The target is a winged helix DNA-binding domain-containing protein from Polynucleobacter.

Target sequence: MGNTYLRFFRLMSAINNPAFPTLDDTSRKILEVVSAEAYLSNRYLTVKQLIEMNALGSKANLHSRLLGLVESGYIKLVPQSDARYKDIIPTAKTKKYFDTLSKAIKKSLEA

Starting nanobody, numbered sequentially along the chain: QVQLQESGGGLVQAGGSLRLSCAASGNIDDLGSVGWYRQAPGKEREFVAAINVFDRTRYADSVKGRFTISRDNAKNTVYLQMNSLKPEDTAVYYCASRDGRYWGQGTQVTVSS

Co-folded model of the target and the binder:
Amino acid sequence: MGNTYLRFFRLMSAINNPAFPTLDDTSRKILEVVSAEAYLSNRYLTVKQLIEMNALGSKANLHSRLLGLVESGYIKLVPQSDARYKDIIPTAKTKKYFDTLSKAIKKSLEA
Amino acid sequence: QVQLQESGGGLVQAGGSLRLSCAASGNIDDLGSVGWYRQAPGKEREFVAAINVFDRTRYADSVKGRFTISRDNAKNTVYLQMNSLKPEDTAVYYCASRDGRYWGQGTQVTVSS
């Protein structure tokens, strides 16, 4: 049987799953935070709300990583009525990313 | 490039049901979030229901409990099941992406008293 987390880590390692996209730690945390809000709370975080999360990094770094996630197709930034405020909306690419992780967790439990 | 097309509208008596379909020519999941909006004559377009990529749904208060939005990714289609229809539900119904970039042409729903 062994350790479920170590089995999961090995399944998602670049050696065992080279097609799985590699995100830097900050980008992955951003994607987790915005996706969890959309999934668990059925709400979208705004760019302003995200970049003020000091625990994730500096405002400049978080904003730079958000733009990288837009370019990579993981999120869209959608203006509210007041264009100064933009919602962070996960895309189908983000769903596929977390579906792959979820399947690996499931597989790690089945041994 | 995504194109959206509604179908399933028509005339129905109050208390009746209709199911609207929104078929996409491209991958509907690329839109992030898809919704239904409606516009009655002389009124502003209003939100009805939305579904996000994680299948979480939102509804206008006026339709909660009566309408259900769903998605079938295999058919690249979003549905709006409308039950317990009322005359105030009469409108042209549009499906659209949340960013407002892609809109269908609309389908008429008429609920007679």

All structures here are computed rather than measured, so every effect on binding is a prediction.

## Trial 1: L31M+G32A

Carrying L31M+G32A, the binder is predicted to attach more firmly than the starting design. Both positions lie in CDR1. Neither leucine nor methionine at 31 holds a steady target contact, but Ala32 packs against target Ile89, which glycine only grazes. The added methyl group plausibly fills a small hydrophobic gap, although neither replacement is tested alone. The pair becomes the working design.

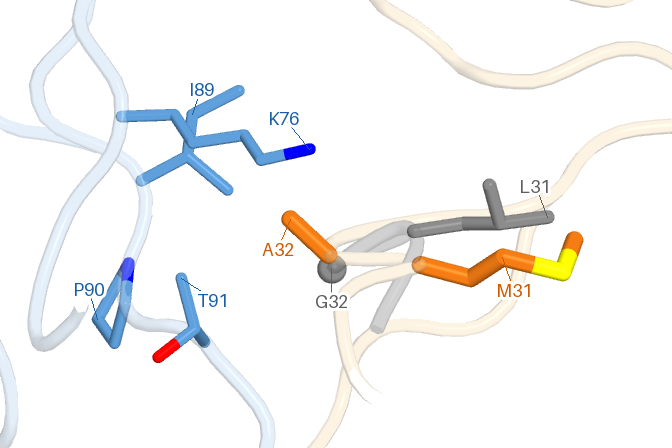
G32A and L31M near target Lys76, Ile89, Pro90 and Thr91, with old side chains gray, new ones orange and target residues blue. These views use one predicted model apiece and draw its polar contacts as dashes; some don't hold up in repeat predictions, and the text doesn't count them.

## Trial 2: R56I

For R56I, the model expects binding to fall sharply. In CDR2, Arg56 hydrogen-bonds to the backbone of target Tyr39 and lies against Tyr39 and Asn42. The variant cannot be placed with confidence, probably because isoleucine has neither arginine's reach nor its hydrogen-bond donors. The working design keeps Arg56.

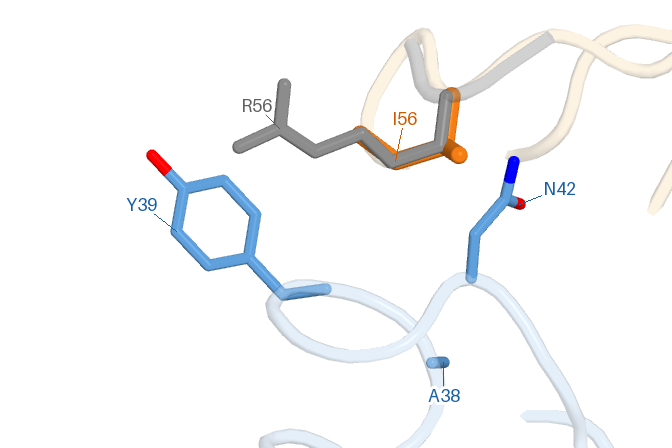
R56I laid onto the earlier pose, beside target Ala38, Tyr39 and Asn42.

## Trial 3: N52S+F54N

The predicted binding outlook for N52S+F54N is strongly negative. In CDR2, Asn52 hydrogen-bonds to the backbone of target Ala38, while Phe54 nestles among target Ser35, Ala38, Tyr39, Pro90 and Lys95. No reliable pose emerges. Serine may be too short for the bond, and asparagine too small and polar to replace the ring. Neither is kept.

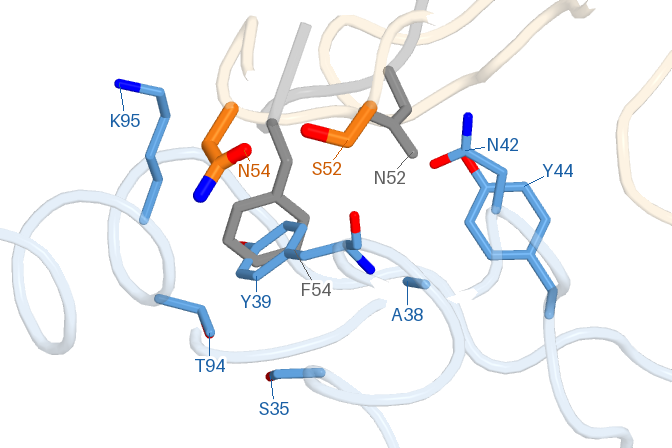
F54N and N52S among target Ser35, Ala38, Tyr39, Asn42 and Lys95.

## Trial 4: R98E

R98E on the binder puts predicted binding far above the working design. In CDR3, Arg98 packs against target Tyr44 and Ile89 and forms a salt bridge with target Asp87. Glu98 gives up the bridge and the Ile89 contact, but stays against Tyr44 and hydrogen-bonds to it. A carboxylate is a good acceptor for a tyrosine hydroxyl, and the charge reversal may also suit a surface that includes target Lys76. R98E is carried forward.

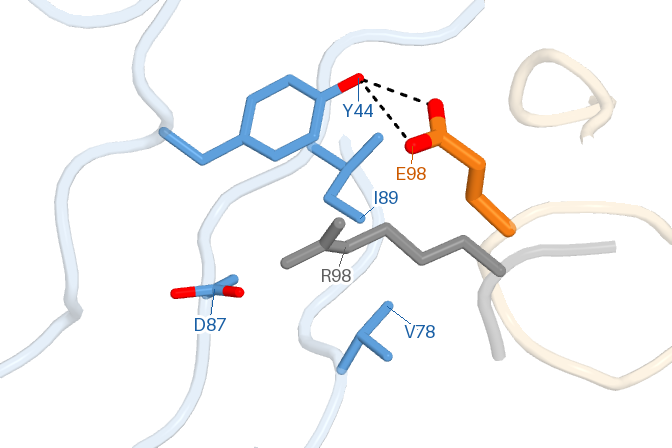
R98E with target Tyr44, Val78, Asp87 and Ile89.

## Trial 5: A32F+F54Y

Against the working design, A32F+F54Y loses heavily on predicted affinity. Binder Ala32 now sits in light contact with target Lys76 and Ile89 through Thr91, where a phenyl ring may not fit. Tyrosine at 54 retains the ring but brings a hydroxyl into the pocket by target Ala38 and Tyr39. With no trustworthy pose, the cause stays unresolved, and both replacements are dropped.

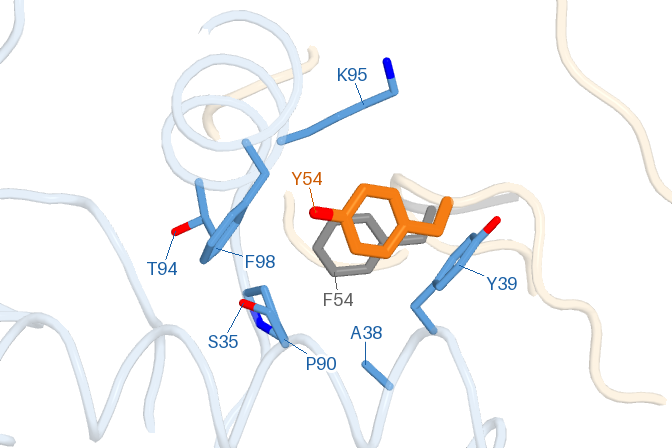
F54Y laid onto the earlier pose, among target Ser35, Ala38, Tyr39, Pro90 and Lys95.

## Trial 6: V53T+D99R

In the V53T+D99R variant, modelled recognition of the target is poorer. Val53 in CDR2 packs on target Pro90, Thr91 and Lys95. Threonine loses Lys95 but hydrogen-bonds to target Tyr44 and the Pro90 backbone. In CDR3, Asp99 rests against target Lys76, whereas Arg99 forms a salt bridge with target Asp87.

Elsewhere, binder Ser33, Asn52 and Glu98 gain contacts with target Tyr44, Asn42 and Lys76, respectively. CDR1, however, loses backbone hydrogen bonds from Asp29 to target Lys93 and from Met31 to target Ala92, along with Asp29's salt bridge to target Lys96. The new polar contacts apparently do not repay those losses. The working design stands.

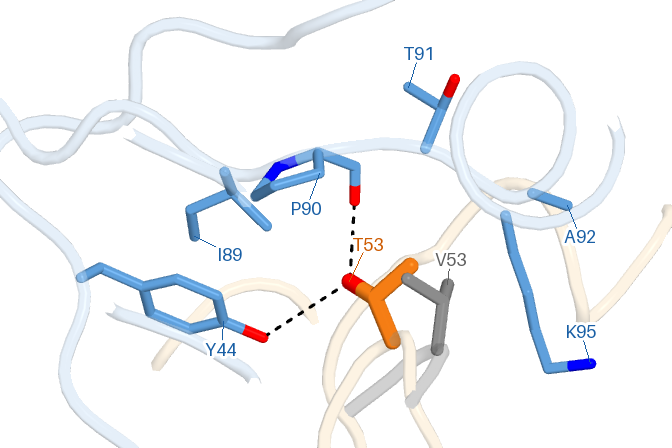
V53T near target Tyr44, Pro90, Thr91 and Lys95.

## Trial 7: N52D+V53P

Carrying N52D+V53P, the binder is expected to attach much less firmly. Binder Asn52 bonds to the target's Ala38 backbone and leans on Tyr44, and aspartate lacks its side-chain donor. Proline at 53 could bend the loop away from valine's contacts around target Pro90. Either might explain the absence of a confident pose, and the pair is set aside.

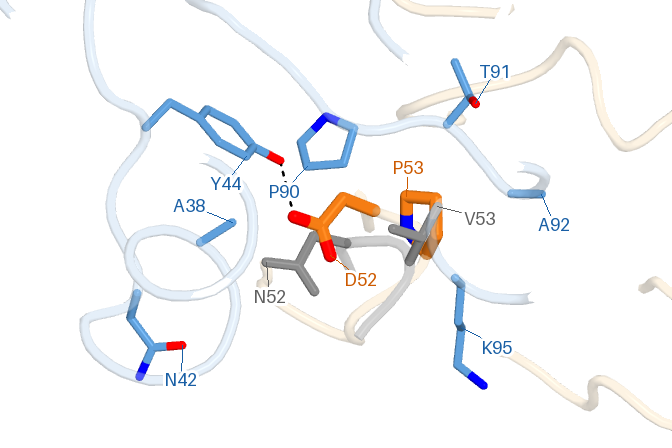
V53P and N52D near target Ala38, Tyr44, Pro90, Thr91 and Lys95.

## Trial 8: D29L

For D29L, the model expects binding to drop steeply. Asp29 in CDR1 makes a backbone hydrogen bond with target Lys93 and a salt bridge with Lys96. Leu29 instead packs on target Ala92, and binder Met31 loses its backbone bond to that residue. A new salt bridge from binder Asp99 to target Lys76 does not compensate. The acidic side chain seems to help seat CDR1 against this lysine-rich helix, and Asp29 stays.

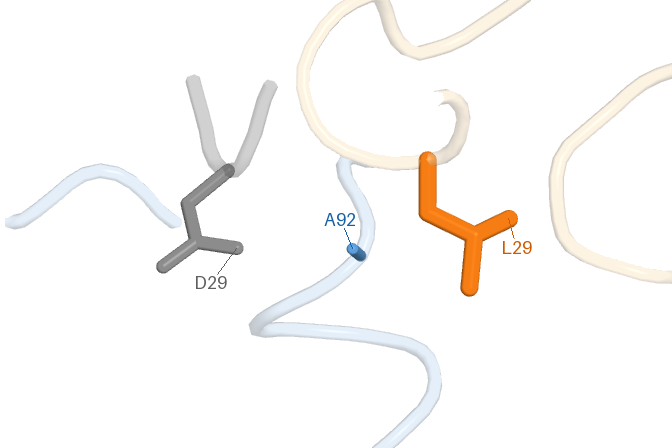
D29L beside target Ala92, with the old binder laid onto the new pose.

## Trial 9: A32F+E98V

For A32F+E98V, the computed binding outlook is very unfavorable. Valine cannot reproduce binder Glu98's hydrogen bond to target Tyr44, and phenylalanine again puts bulk into the alanine site near target Ile89. The pose is uncertain, as in the earlier A32F variant. Crowding at 32 is a reasonable suspicion, but that replacement never appears alone. Neither is adopted.

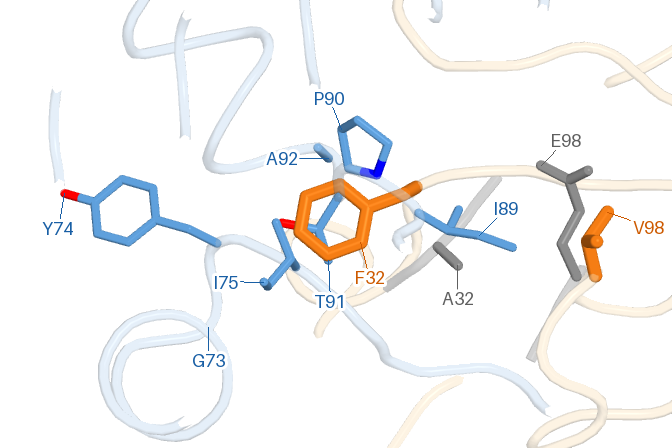
A32F and E98V laid onto the earlier pose, with target Gly73, Ile89, Pro90 and Thr91.

## Trial 10: F54T+R58S

F54T+R58S on the binder sends predicted binding far below the working design. In CDR2, Arg58 only brushes target Asn42 and Tyr44, while Phe54 spans the pocket between target Tyr39 and Lys95. Small, polar threonine would leave much of that space empty, making it the likelier cause, though there is no dependable pose to inspect. Both are discarded.

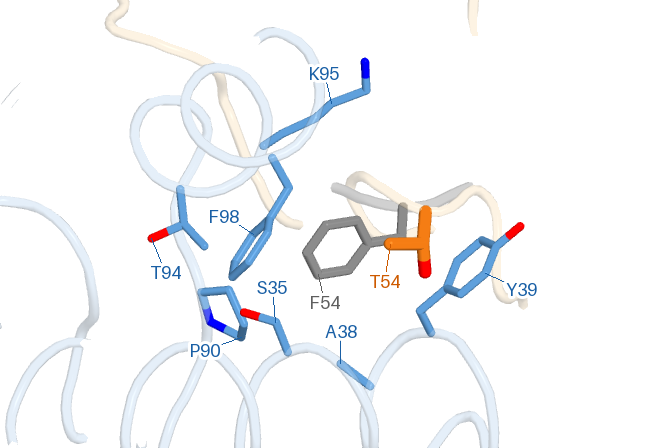
F54T laid onto the earlier pose, among target Ser35, Ala38, Tyr39, Pro90 and Lys95.

## Trial 11: I28A+F54L

Against the working design, I28A+F54L loses by a wide margin on computed affinity. Ile28 in CDR1 has only a glancing contact with target Ala92. Leucine keeps position 54 hydrophobic but lacks the flat ring that meets target Tyr39 and Pro90. The model finds no convincing placement, suggesting that hydrophobicity alone is insufficient, although Ile28 could also support its own loop. Nothing carries forward.

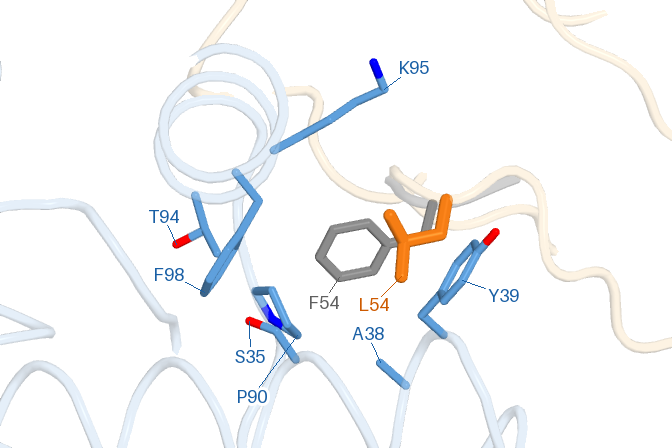
F54L laid onto the earlier pose, among target Ser35, Ala38, Tyr39, Pro90 and Lys95.

## Trial 12: R56L+R58Q

In the R56L+R58Q variant, predicted recognition of the target is much poorer, with no settled pose. Glutamine replaces a binder arginine only loosely touching target Asn42 and Tyr44. Leucine, like isoleucine before it, cannot donate Arg56's hydrogen bond to the target's Tyr39 backbone, which may be enough to explain the result. Both arginines remain.

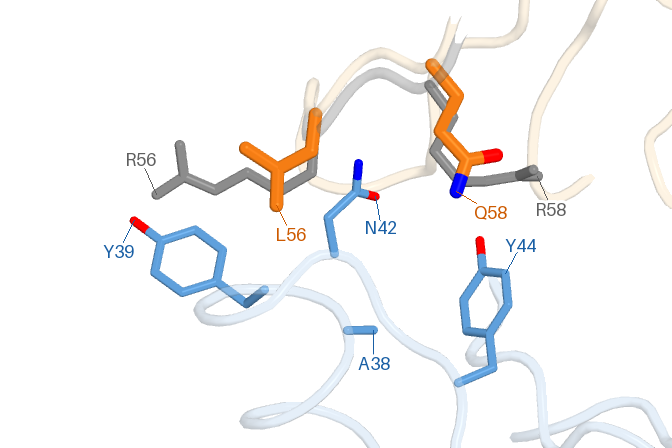
R56L and R58Q beside target Ala38, Tyr39, Asn42 and Tyr44.

## Trial 13: D30N+D99R

Carrying D30N+D99R, the binder is predicted to hold the target far less firmly. Asp30 in CDR1 hydrogen-bonds to target Lys76 through its backbone, and Asn30 also bonds to that lysine. Arg99 again leaves Lys76 for a salt bridge with target Asp87, while binder Glu98 pairs with Lys76. As in trial 6, binder Asp29 and Met31 lose their links to target Ala92, Lys93 and Lys96. The repetition suggests that D99R shifts the binder at CDR1's expense, though it is never isolated. The pair is not kept.

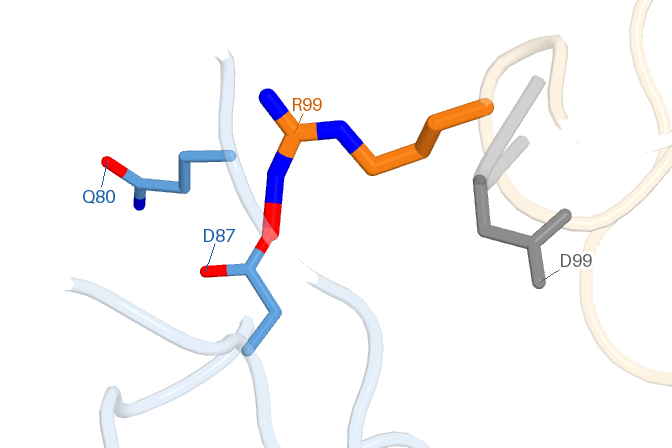
D99R near target Gln80 and Asp87, with the old binder laid onto the new pose.

## Trial 14: I28P+F54M

For I28P+F54M, the model expects a large fall in binding. Proline replaces the binder isoleucine skimming target Ala92 and could reshape CDR1. Flexible methionine may fill the pocket by target Tyr39 less well than phenylalanine. The complex is too uncertain to separate these possibilities, and the working design is unchanged.

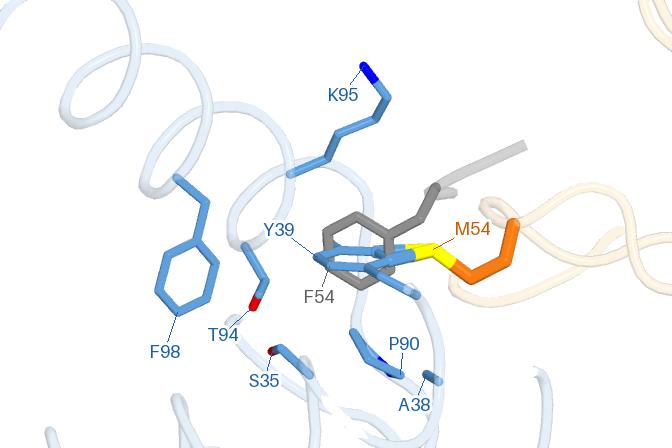
F54M among target Ser35, Ala38, Tyr39, Pro90 and Lys95.

## Trial 15: S33G+T57P

The modelled binding outlook for S33G+T57P is positive. Neither serine nor glycine at CDR1 position 33 contacts the target steadily, and Pro57 in CDR2 keeps threonine's backbone hydrogen bond to target Asn42. These contacts do not explain the gain. Proline may hold the loop in a suitable shape, or glycine may relieve local strain. Both join the working design.

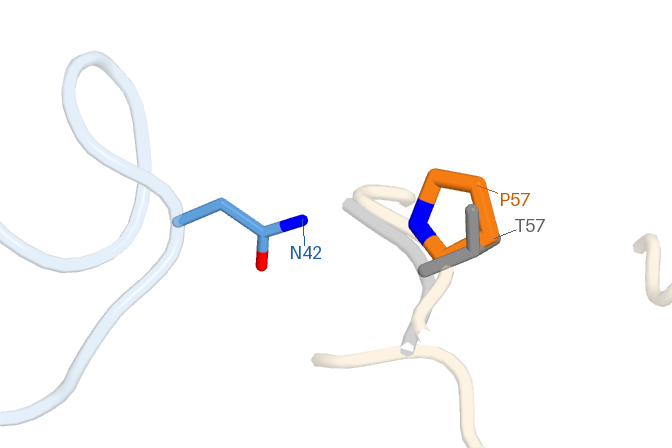
T57P beside target Asn42.

## Trial 16: M31N+E98I

M31N+E98I on the binder brings predicted binding well below the working design. Asn31 preserves methionine's backbone bond to target Ala92. Ile98, however, loses the hydrogen bond to target Tyr44 and only grazes Tyr44 and Ile89. Binder Ala32 gains packing on target Lys76, evidently too little to compensate. The contacts point toward position 98, consistent with trial 4, and neither replacement is retained.

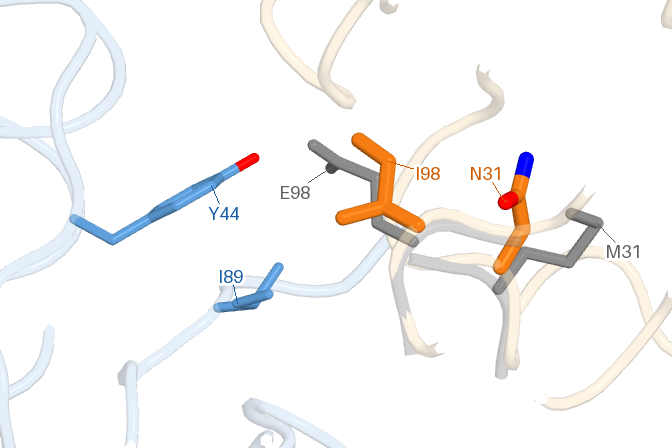
E98I and M31N with target Tyr44 and Ile89.

## Trial 17: F54S+R56F

Against the working design, F54S+R56F loses badly on predicted affinity and yields no credible pose. Serine removes the binder ring that packs between target Tyr39 and Pro90, and phenylalanine at 56 cannot hydrogen-bond to the Tyr39 backbone. A ring at 56 apparently does not substitute for those interactions. Both are dropped.

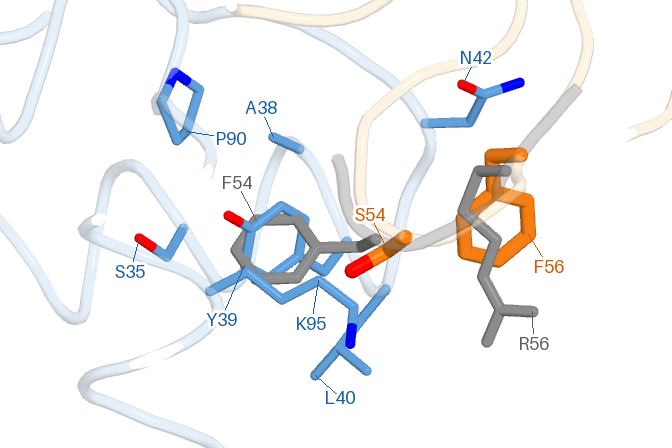
F54S and R56F among target Ala38, Tyr39, Asn42, Pro90 and Lys95.

## Trial 18: V53S+P57I

In the V53S+P57I variant, computed recognition of the target is far weaker. Binder Val53 now packs on target Pro90, Thr91, Ala92 and Lys95, and serine trades all of this for a hydrogen bond to the Pro90 backbone. Ile57 retains the backbone bond to target Asn42 but lacks proline's rigidity. As with Thr53, a polar bond seems poor compensation for nonpolar packing, although position 57 may contribute. Val53 and Pro57 stay.

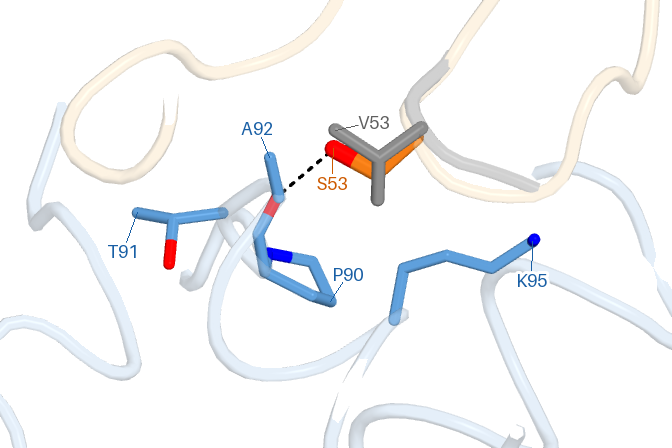
V53S beside target Pro90, Thr91, Ala92 and Lys95.

## Trial 19: D30Q+F54M

Carrying D30Q+F54M, the binder is expected to attach less firmly. Gln30 packs on target Gly73, replacing aspartate's faint contacts with Lys76 and Thr91. Met54 reaches target Ser35, Tyr39 and Lys95 but misses Ala38 and Pro90. Binder Val53 also loses target Lys95, while Asp29 gains a backbone bond with target Ala92. Methionine can therefore occupy the modelled pocket, but seems to fill it incompletely. The pair is not adopted.

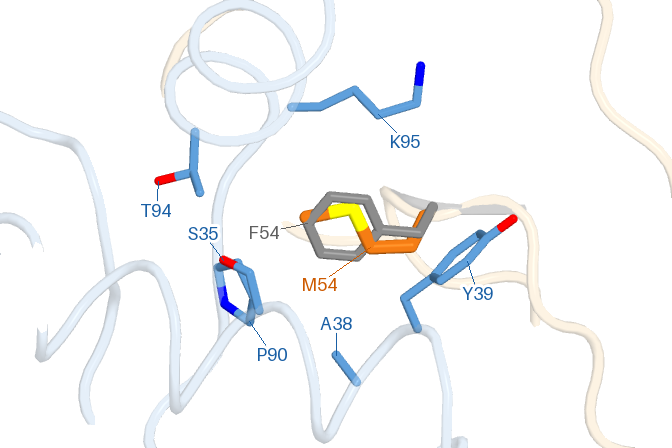
F54M with target Ser35, Ala38, Tyr39, Pro90 and Lys95.

## The final design

The best design comes from trial 15 and carries L31M+G32A+S33G+T57P+R98E. Its interface is modelled with confidence, and it is predicted to bind far better than the start.

Final sequence: QVQLQESGGGLVQAGGSLRLSCAASGNIDDMAGVGWYRQAPGKEREFVAAINVFDRPRYADSVKGRFTISRDNAKNTVYLQMNSLKPEDTAVYYCASEDGRYWGQGTQVTVSS

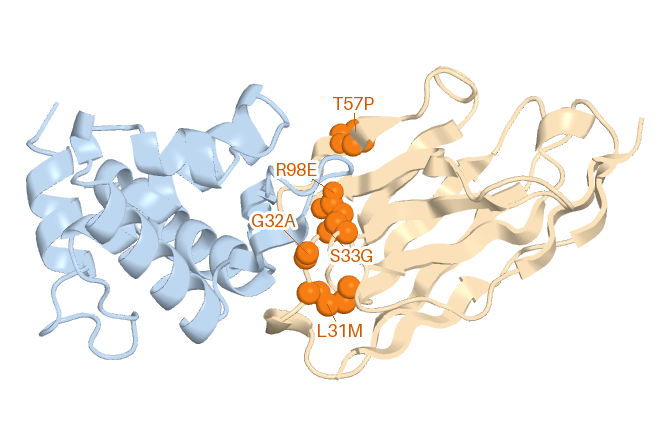
The final complex, with the target pale blue, the binder pale orange and side chains that differ from the start as orange spheres.

## What this target wants

The predictions favor a CDR2 with phenylalanine at 54, filling the pocket formed by target Ser35, Ala38, Tyr39, Pro90 and Lys95, and compact, nonpolar valine at 53. Asn52 and Arg56 supply hydrogen bonds to the target backbone at Ala38 and Tyr39. Every variant altering these positions fares worse, although only Arg56 is replaced alone.

In CDR3, the model prefers glutamate at 98, hydrogen-bonded to target Tyr44, and aspartate at 99 beside target Lys76. In CDR1, it favors Asp29 and intact backbone bonds from positions 29 and 31 to target Lys93 and Ala92. Met31 with Ala32, and Gly33 with Pro57, are supported only as pairs.

The predictions argue against hydrophobic replacements at 29, 56 or 98, polar ones at 53, smaller side chains or tyrosine at 54, and probably bulk at 32. Designs with arginine at 98 or 99 reach target Asp87, yet are predicted to bind less well than their acidic counterparts.